# Redesigning a minibinder against a STAS/SEC14 domain-containing protein

The target was a STAS/SEC14 domain-containing protein from Desulfovibrionaceae.

Target sequence: MSFDLLFEIRDGYVVGVVTGVIDTPEELLRKIRTMVHKGLDSHLTRFLMDERGLELRLDPHDIIQVADLLEEHNIQSMGGRSACLCNPRLMEQYRACETVYHNRSLSYRVFEREEEAVAWLMR

Starting binder sequence: QEEEDEEEEKEEEKREILMAMQLFLFLFHIERYEFRMALRRAPNDPEKREKAIEAYEEFLEEFLEEFEELLEELARQ

This is the structural model for those sequences.
């Protein structure tokens, strides 16, 4: 499957809008790679990822594999944050991702409302 | 005061370059991982394997060029 990713720069953070399907860890890593490139280009480390149009079809092993790779490369020490907006029907799945990332000190939180996400992201 | 501010600014610039280098190394590992998976998914498809190799080689050329630029910038600090 595949996804589309569009970025917008705001004052102090990057907005990414993701639509389509992610059903392999390689696709999730490709999204993350693109986010890192954008962060490097814009000199920003805070992301608001609007994934309400994304169907995330990864099992827990896939998420753990990606999170382990992030931790191995000390991404958690970069001082960044990612706030994610998800399809409410997928909230349970996204909360599981939140736990996996948090256990590795990755700053990532899932929200239903953009206002709450931005408030946390800019704290 | 002025000397302390300049030294702090130079140290911050070095940290930014080192952070960028670490992120580029992470990007390299992601690309290598994707490359290895592409080969595993197409063990008997020469066309798909060649396309994966060409994409990876193109990435490596771009990566080396960008990484060398960061090294030169770091050397100037």
């Amino acid at each position: 499957m595949s996804f589309d990713l569009l970025f917008e720069i705001r004052d102090g953070y990057v907005v990414g809008v993701v639509t389509g399907v992610i059903d392999t860890p390689e696709e999730l890593l490709r999204k993350i790679r693109t986010m890192v490139h954008k962060g490097l280009d814009s000199h920003l480390t805070r992301f608001l990822m609007d994934e309400r149009g994304l169907e995330l079809r990864l099992d827990p092993h896939d998420i753990i594999q990606v999170a382990d790779l992030l931790e191995e490369h000390n991404i958690q020490s970069m001082g960044g944050r990612s706030a994610c907006l998800c399809n409410p029907r997928l909230m349970e799945q996204y909360r599981a991702c939140e736990t996996v990332y948090h256990n590795r000190s990755l700053s990532y939180r899932v929200f239903e409302r953009e206002e709450e996400a931005v408030a946390w992201l800019m704290r | 005061q002025e000397e302390e501010d300049e030294e702090e600014e130079k140290e911050e610039e070095k940290r930014e370059i080192l952070m960028a280098m670490q992120l580029f190394l992470f990007l390299f590992h992601i690309e290598r991982y994707e490359f290895r998976m592409a080969l595993r998914r197409a063990p008997n498809d020469p066309e798909k394997r060649e396309k994966a190799i060409e994409a990876y080689e193109e990435f490596l050329e771009e990566f080396l060029e960008e990484f060398e630029e960061l090294l030169e910038e770091l050397a100037r600090q």

All structures and binding outcomes described here were predicted by computation, and none was measured in an experiment.

## Trial 1: A20G and R41A

In the binder's first helix, A20 grazed target L40, and R41 formed a salt bridge with target E26. With A20G and R41A the design ranked worse, and the starting sequence remained the incumbent. The variant could not be placed reliably on the target. Glycine may have loosened the helix, or the missing salt bridge may have mattered.

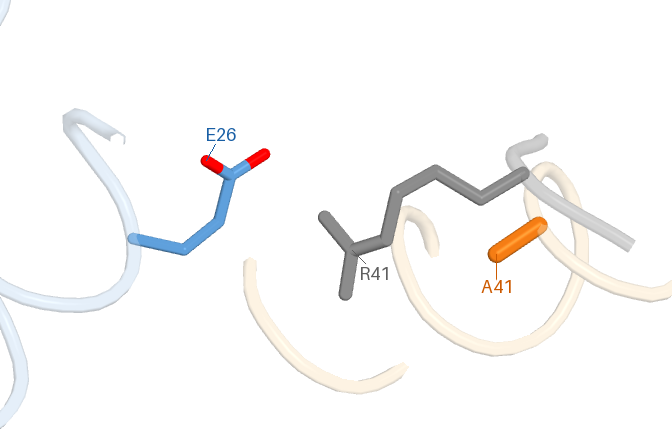
R41A beside target E26, with the old side chain gray, the new one orange and the target's residues blue. Throughout, dashed lines are the polar contacts of just the one model drawn; a bond that most other predictions lack is treated as absent in the text.

## Trial 2: E31M

E31M replaced a first-helix glutamate that lay against target R33 and paired with its charge. The mutation was predicted to be highly advantageous, and the variant became the incumbent. M31 still packed against R33, while binder E34 gained contact with target R30, binder R41 reached target T24, and binder E66 hydrogen-bonded to target H37. An exposed salt bridge often contributes little, and methionine may have better suited the hydrocarbon stem of the arginine.

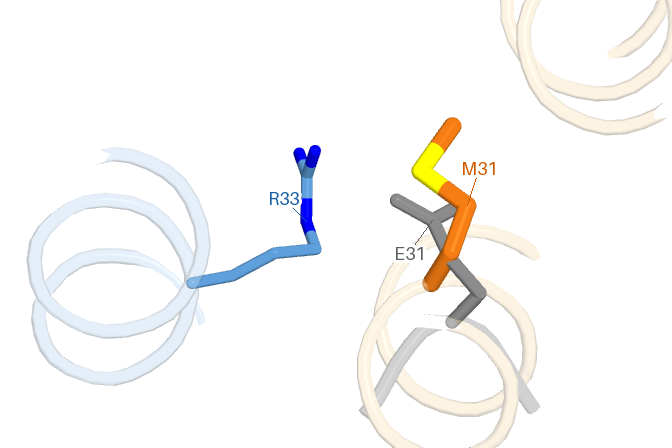
E31M beside target R33.

## Trial 3: M37L

Farther along the same helix, M37 rested on target E26. M37L was computed to be unfavorable and was dropped. Leucine still touched E26, but binder R41 lost its contact with target T24. The shorter, branched side chain perhaps adapted less well than flexible methionine.

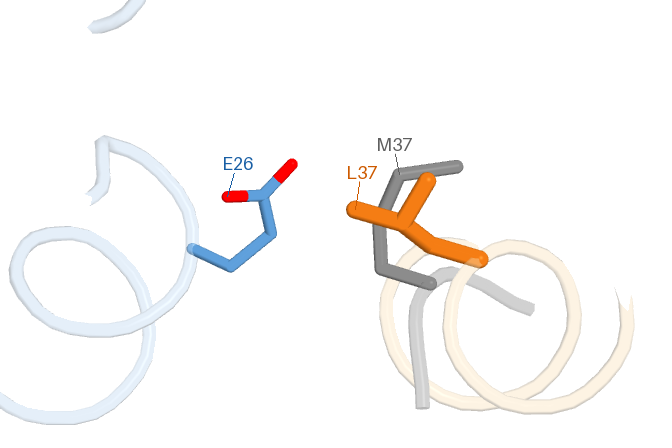
M37L beside target E26.

## Trial 4: L27Q and Y33F

L27Q altered a first-helix leucine nestled among target R33, V36 and H37. Y33F removed the hydroxyl from a tyrosine that touched target E26 and L29 and hydrogen-bonded to Q65. The pair ranked far worse than the incumbent, with no dependable model of the complex. A polar amide in the leucine's place was a plausible cause, although the lost hydroxyl could also have contributed.

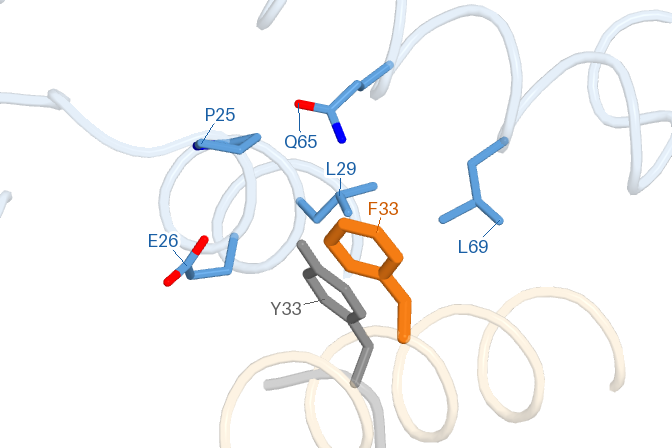
Y33F with target E26, L29, Q65 and L69.

## Trial 5: L23I and H29N

On the first helix, L23 contacted target V36, L40 and M78, and H29 leaned on target H73. L23I and H29N together ranked better, and both were carried forward. I23 kept L40 and M78, while N29 added a hydrogen bond to its packing on H73. Binder F26 picked up target M78 as binder Q22 released it, binder Y33 traded target E26 for L69, and binder E34 reached target L29. The gain could have come from the hydrogen bond or from this repacking, and neither mutation was tested alone.

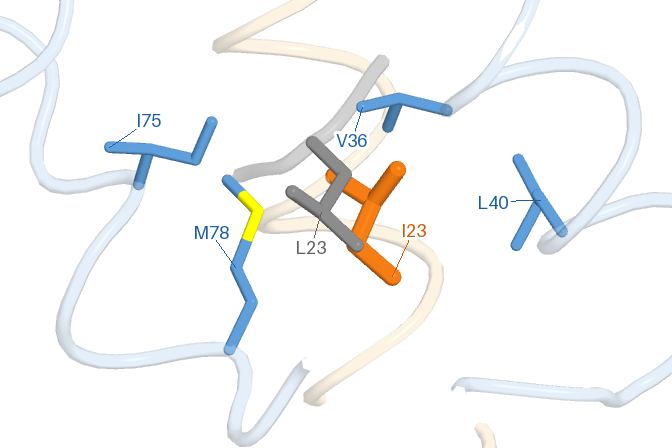
L23I among target V36, L40, I75 and M78.

## Trial 6: F26L and E34D

The ring of binder F26 sat in a largely hydrophobic patch formed by target V36, L70, H73, I75 and M78. Two turns on, E34 packed against target L29, R30 and R33, with a hydrogen bond to the R30 backbone and a salt bridge to R33. Combining F26L with E34D was predicted to be severely damaging, and no credible binding mode emerged. Each mutation kept the broad chemistry but shrank the side chain, suggesting that reach mattered at one or both sites.

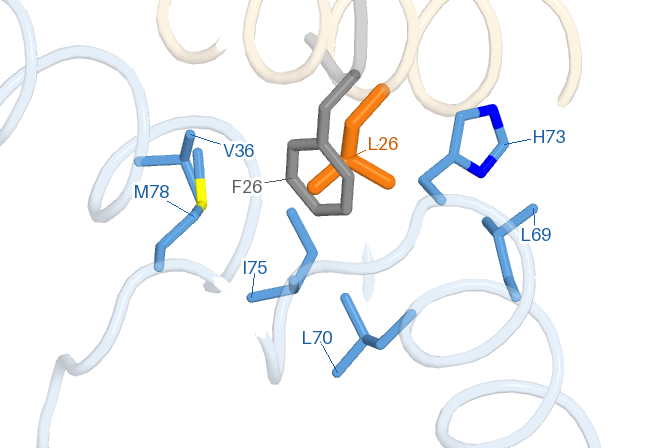
F26L among target V36, L70, H73, I75 and M78.

## Trial 7: A20Y and E34R

A20Y enlarged the alanine at the edge of target L40, and E34R reversed the charge that paired with target R33. This variant ranked far worse, and its position on the target was uncertain. An arginine facing target R30 and R33 would probably have been repelled, and the tyrosine may have added crowding.

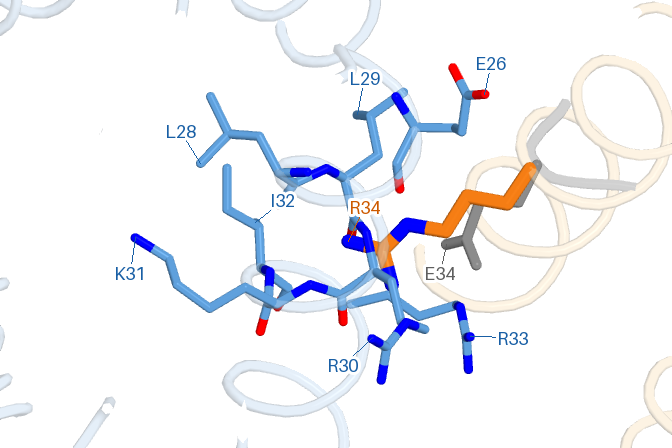
E34R laid onto the earlier design's pose, near target L29, R30 and R33.

## Trial 8: L27F and E66N

Binder L27 lay against target R33, V36 and H37, while E66, on the second helix, hydrogen-bonded to H37 close to the like charge of target D41. The combination of L27F and E66N was computed to be strongly unfavorable. F27 kept the leucine's partners and added target L40, but N66 made no lasting contact. Elsewhere, binder F24 lost target L40, F26 lost target M78 and I30 lost target L69, although Y33 regained target E26. The larger ring may have displaced its neighbors, with the missing hydrogen bond a possible further cost.

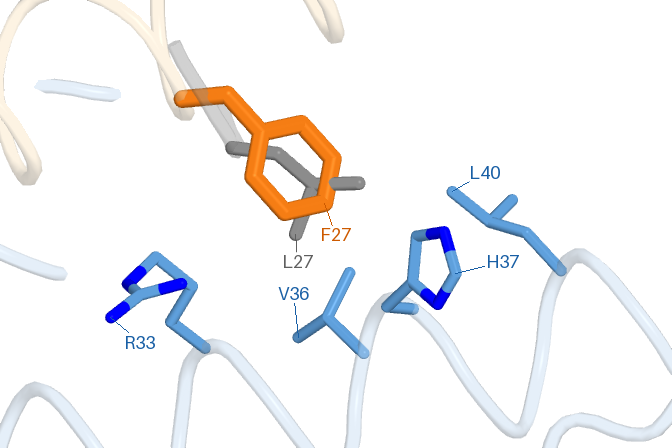
L27F with target R33, V36, H37 and L40.

## Trial 9: L27W and E34K

L27W put an indole where leucine had met target R33, V36 and H37, and E34K replaced the glutamate held by target R30 and R33. Against the incumbent, the result ranked far worse. There was no trustworthy complex to inspect, so excess bulk and charge repulsion remained only plausible explanations.

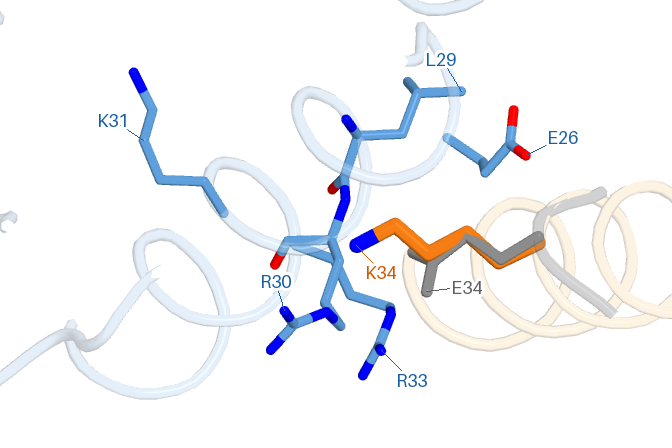
E34K laid onto the earlier design's pose, near target L29, R30 and R33.

## Trial 10: I23V and E34A

I23V trimmed the side chain touching target L40 and M78, while E34A removed the carboxylate that engaged target R30 and R33. Together they were predicted to be very damaging, leaving the binding geometry unresolved. Alanine introduced no positive charge, so simply losing the glutamate's interactions may have been costly, though valine could have shared the blame.

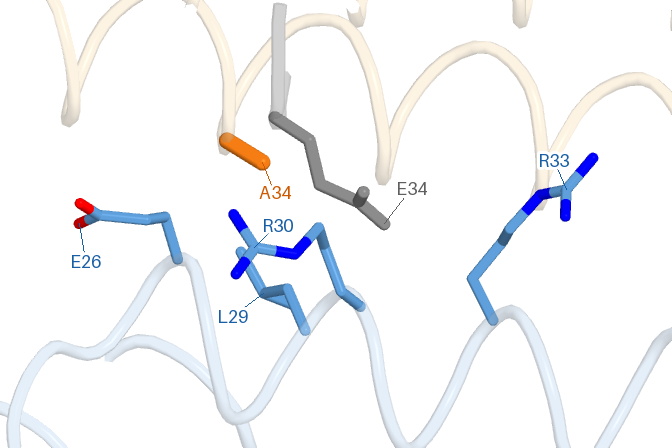
E34A with target E26, L29, R30 and R33.

## Trial 11: F24L and Y33D

In the first helix, F24 touched target L40, and Y33 lay on target L29 and L69 while hydrogen-bonding to Q65. F24L with Y33D was computed to be favorable, giving a new incumbent. L24 retained L40, and D33 touched L69 and hydrogen-bonded to target H73. Binder M37 spread onto target P25, L29 and Q65, while binder I30 lost L69. Removing the tyrosine ring may have made room for the methionine, but the contribution of F24L could not be separated.

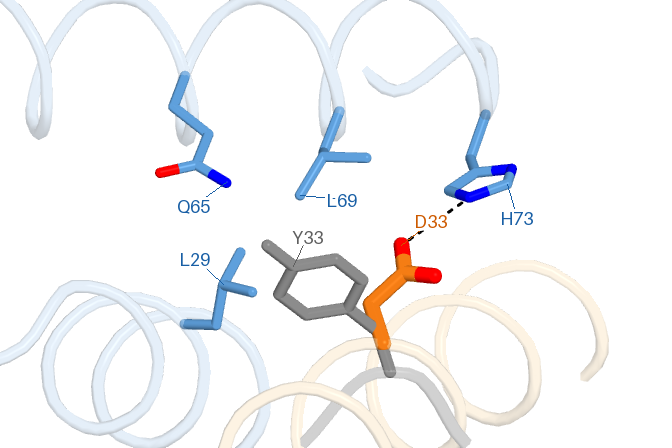
Y33D with target L29, Q65, L69 and H73.

## Trial 12: F26N and E34D

F26N put a small amide in place of the ring that covered target V36, L70, H73, I75 and M78, and E34D shortened the link to target R30 and R33. The design ranked far worse. N26 held only H73, through packing and a hydrogen bond to its backbone. D34 lost the arginines and lay against target L29 and the negatively charged E26. Binder I30 shifted from target R33 toward L70, H73 and I75, and binder M37 let go of target P25 and E26. Both the vacated patch and the misplaced charge probably hurt.

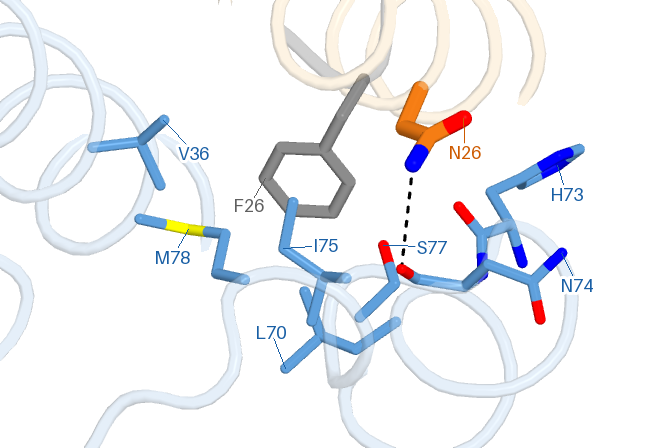
F26N among target V36, L70, H73, I75 and M78.

## Trial 13: M37L and A55E

By now binder M37 contacted target P25, E26, L29 and Q65, whereas A55, on the second helix, had no consistent partner on the target. M37L with A55E was predicted to be tolerated, ranking about level with the incumbent, which was retained. L37 kept only P25 and E26. The contacts did not explain why leucine fared differently than in trial 3, and both the background and the accompanying mutation differed.

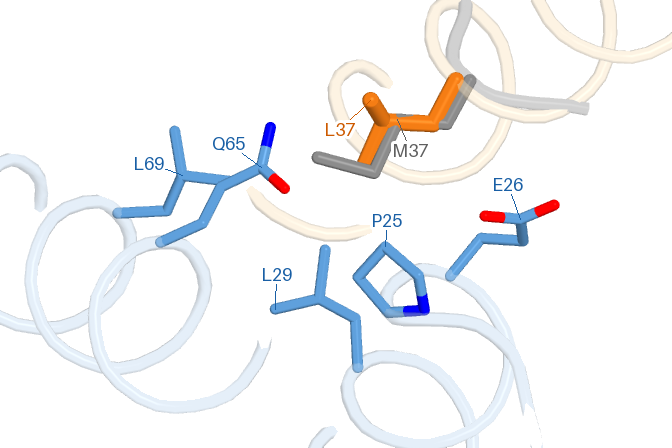
M37L with target P25, E26, L29 and Q65.

## Trial 14: L27Y and E34D

L27Y introduced a phenol at the leucine's site on target R33, V36 and H37, and E34D shortened the acid bridging to R33. The predicted effect was strongly damaging, and the binder found no convincing placement. Every aromatic tried at binder position 27 had now fared badly, consistent with limited room, but each had come with another mutation.

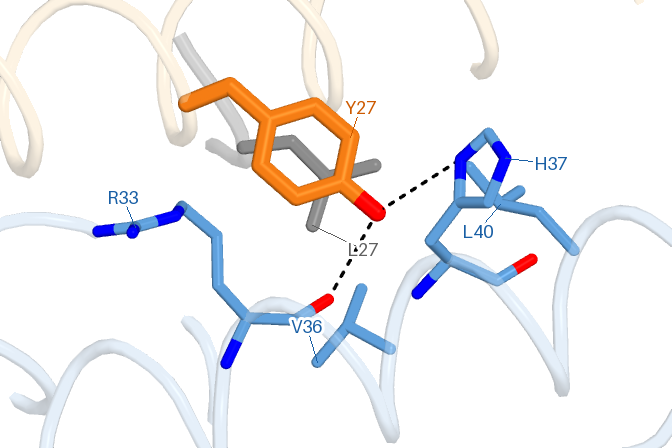
L27Y with target R33, V36, H37 and L40.

## Trial 15: I30Y and M37V

Binder I30 sat between target L29 and R33, and M37 extended over target P25, E26, L29 and Q65. I30Y with M37V ranked far worse and yielded no reliable complex. Tyrosine may have been too large for the middle of the interface, or valine too short to stand in for methionine.

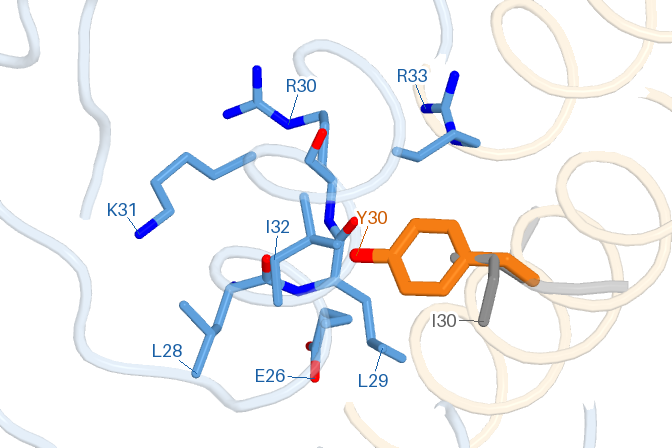
I30Y laid onto the earlier design's pose, near target L29, I32 and R33.

## Trial 16: E34K

E34K alone changed the glutamate that packed on target L29 and R30, hydrogen-bonded to the R30 backbone and paired with R33. It was computed to be highly unfavorable, with no well-defined bound arrangement. This substitution was therefore enough to cause a large predicted loss, probably by replacing attraction to the target's arginines with repulsion.

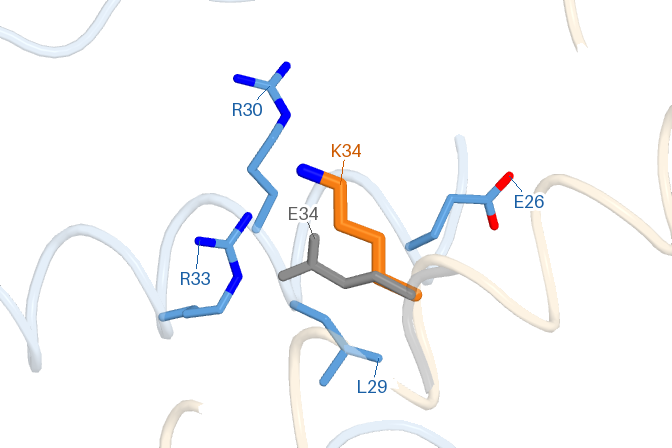
E34K laid onto the earlier design's pose, near target E26, L29, R30 and R33.

## Trial 17: P46E

P46E replaced a second-helix proline that made no persistent contact with the target. The ranking was essentially unchanged, and the incumbent stayed. E46 also found no steady partner, as might be expected away from the interface.

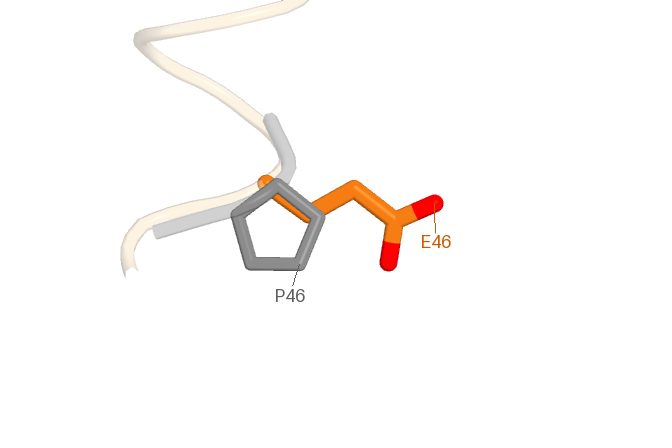
P46E, with no target residue close enough to be drawn.

## The final design

The best design was the one from trial 11, carrying L23I, F24L, H29N, E31M and Y33D. It ranked far better than the start, and its interface was predicted with confidence.

Final binder sequence: QEEEDEEEEKEEEKREILMAMQILLFLFNIMRDEFRMALRRAPNDPEKREKAIEAYEEFLEEFLEEFEELLEELARQ

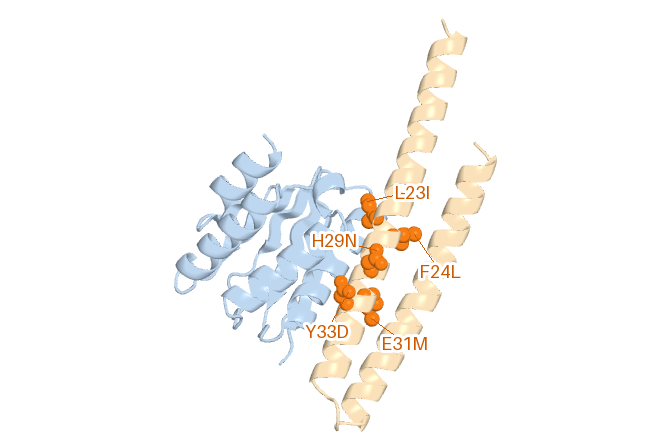
The whole final complex, with the target pale blue, the binder pale orange and the side chains that differ from the start as orange spheres.

## What the predictions favored

The predictions favored a binder whose first helix presented a hydrophobic strip. I23 and L24 covered target L40, F26 filled the patch around target V36, L70, I75 and M78, and L27, I30 and M31 surrounded target R33. At binder position 31, methionine was much preferred to glutamate, despite the lost salt bridge. Methionine also suited position 37, beside target P25 and E26.

Among the binder's polar residues, the clearest preference was for glutamate at 34, facing target R30 and R33. The small polar N29 and D33, both near target H73, arrived in favorable pairs of mutations. Binder R41 paired with target E26 and binder E66 with target H37, though neither was tested alone.

The predictions argued most directly against a positive charge at binder position 34. On the less certain evidence of paired mutations, they also discouraged shortening that glutamate, shrinking F26, making L27 polar or aromatic, and placing a bulky ring at position 30.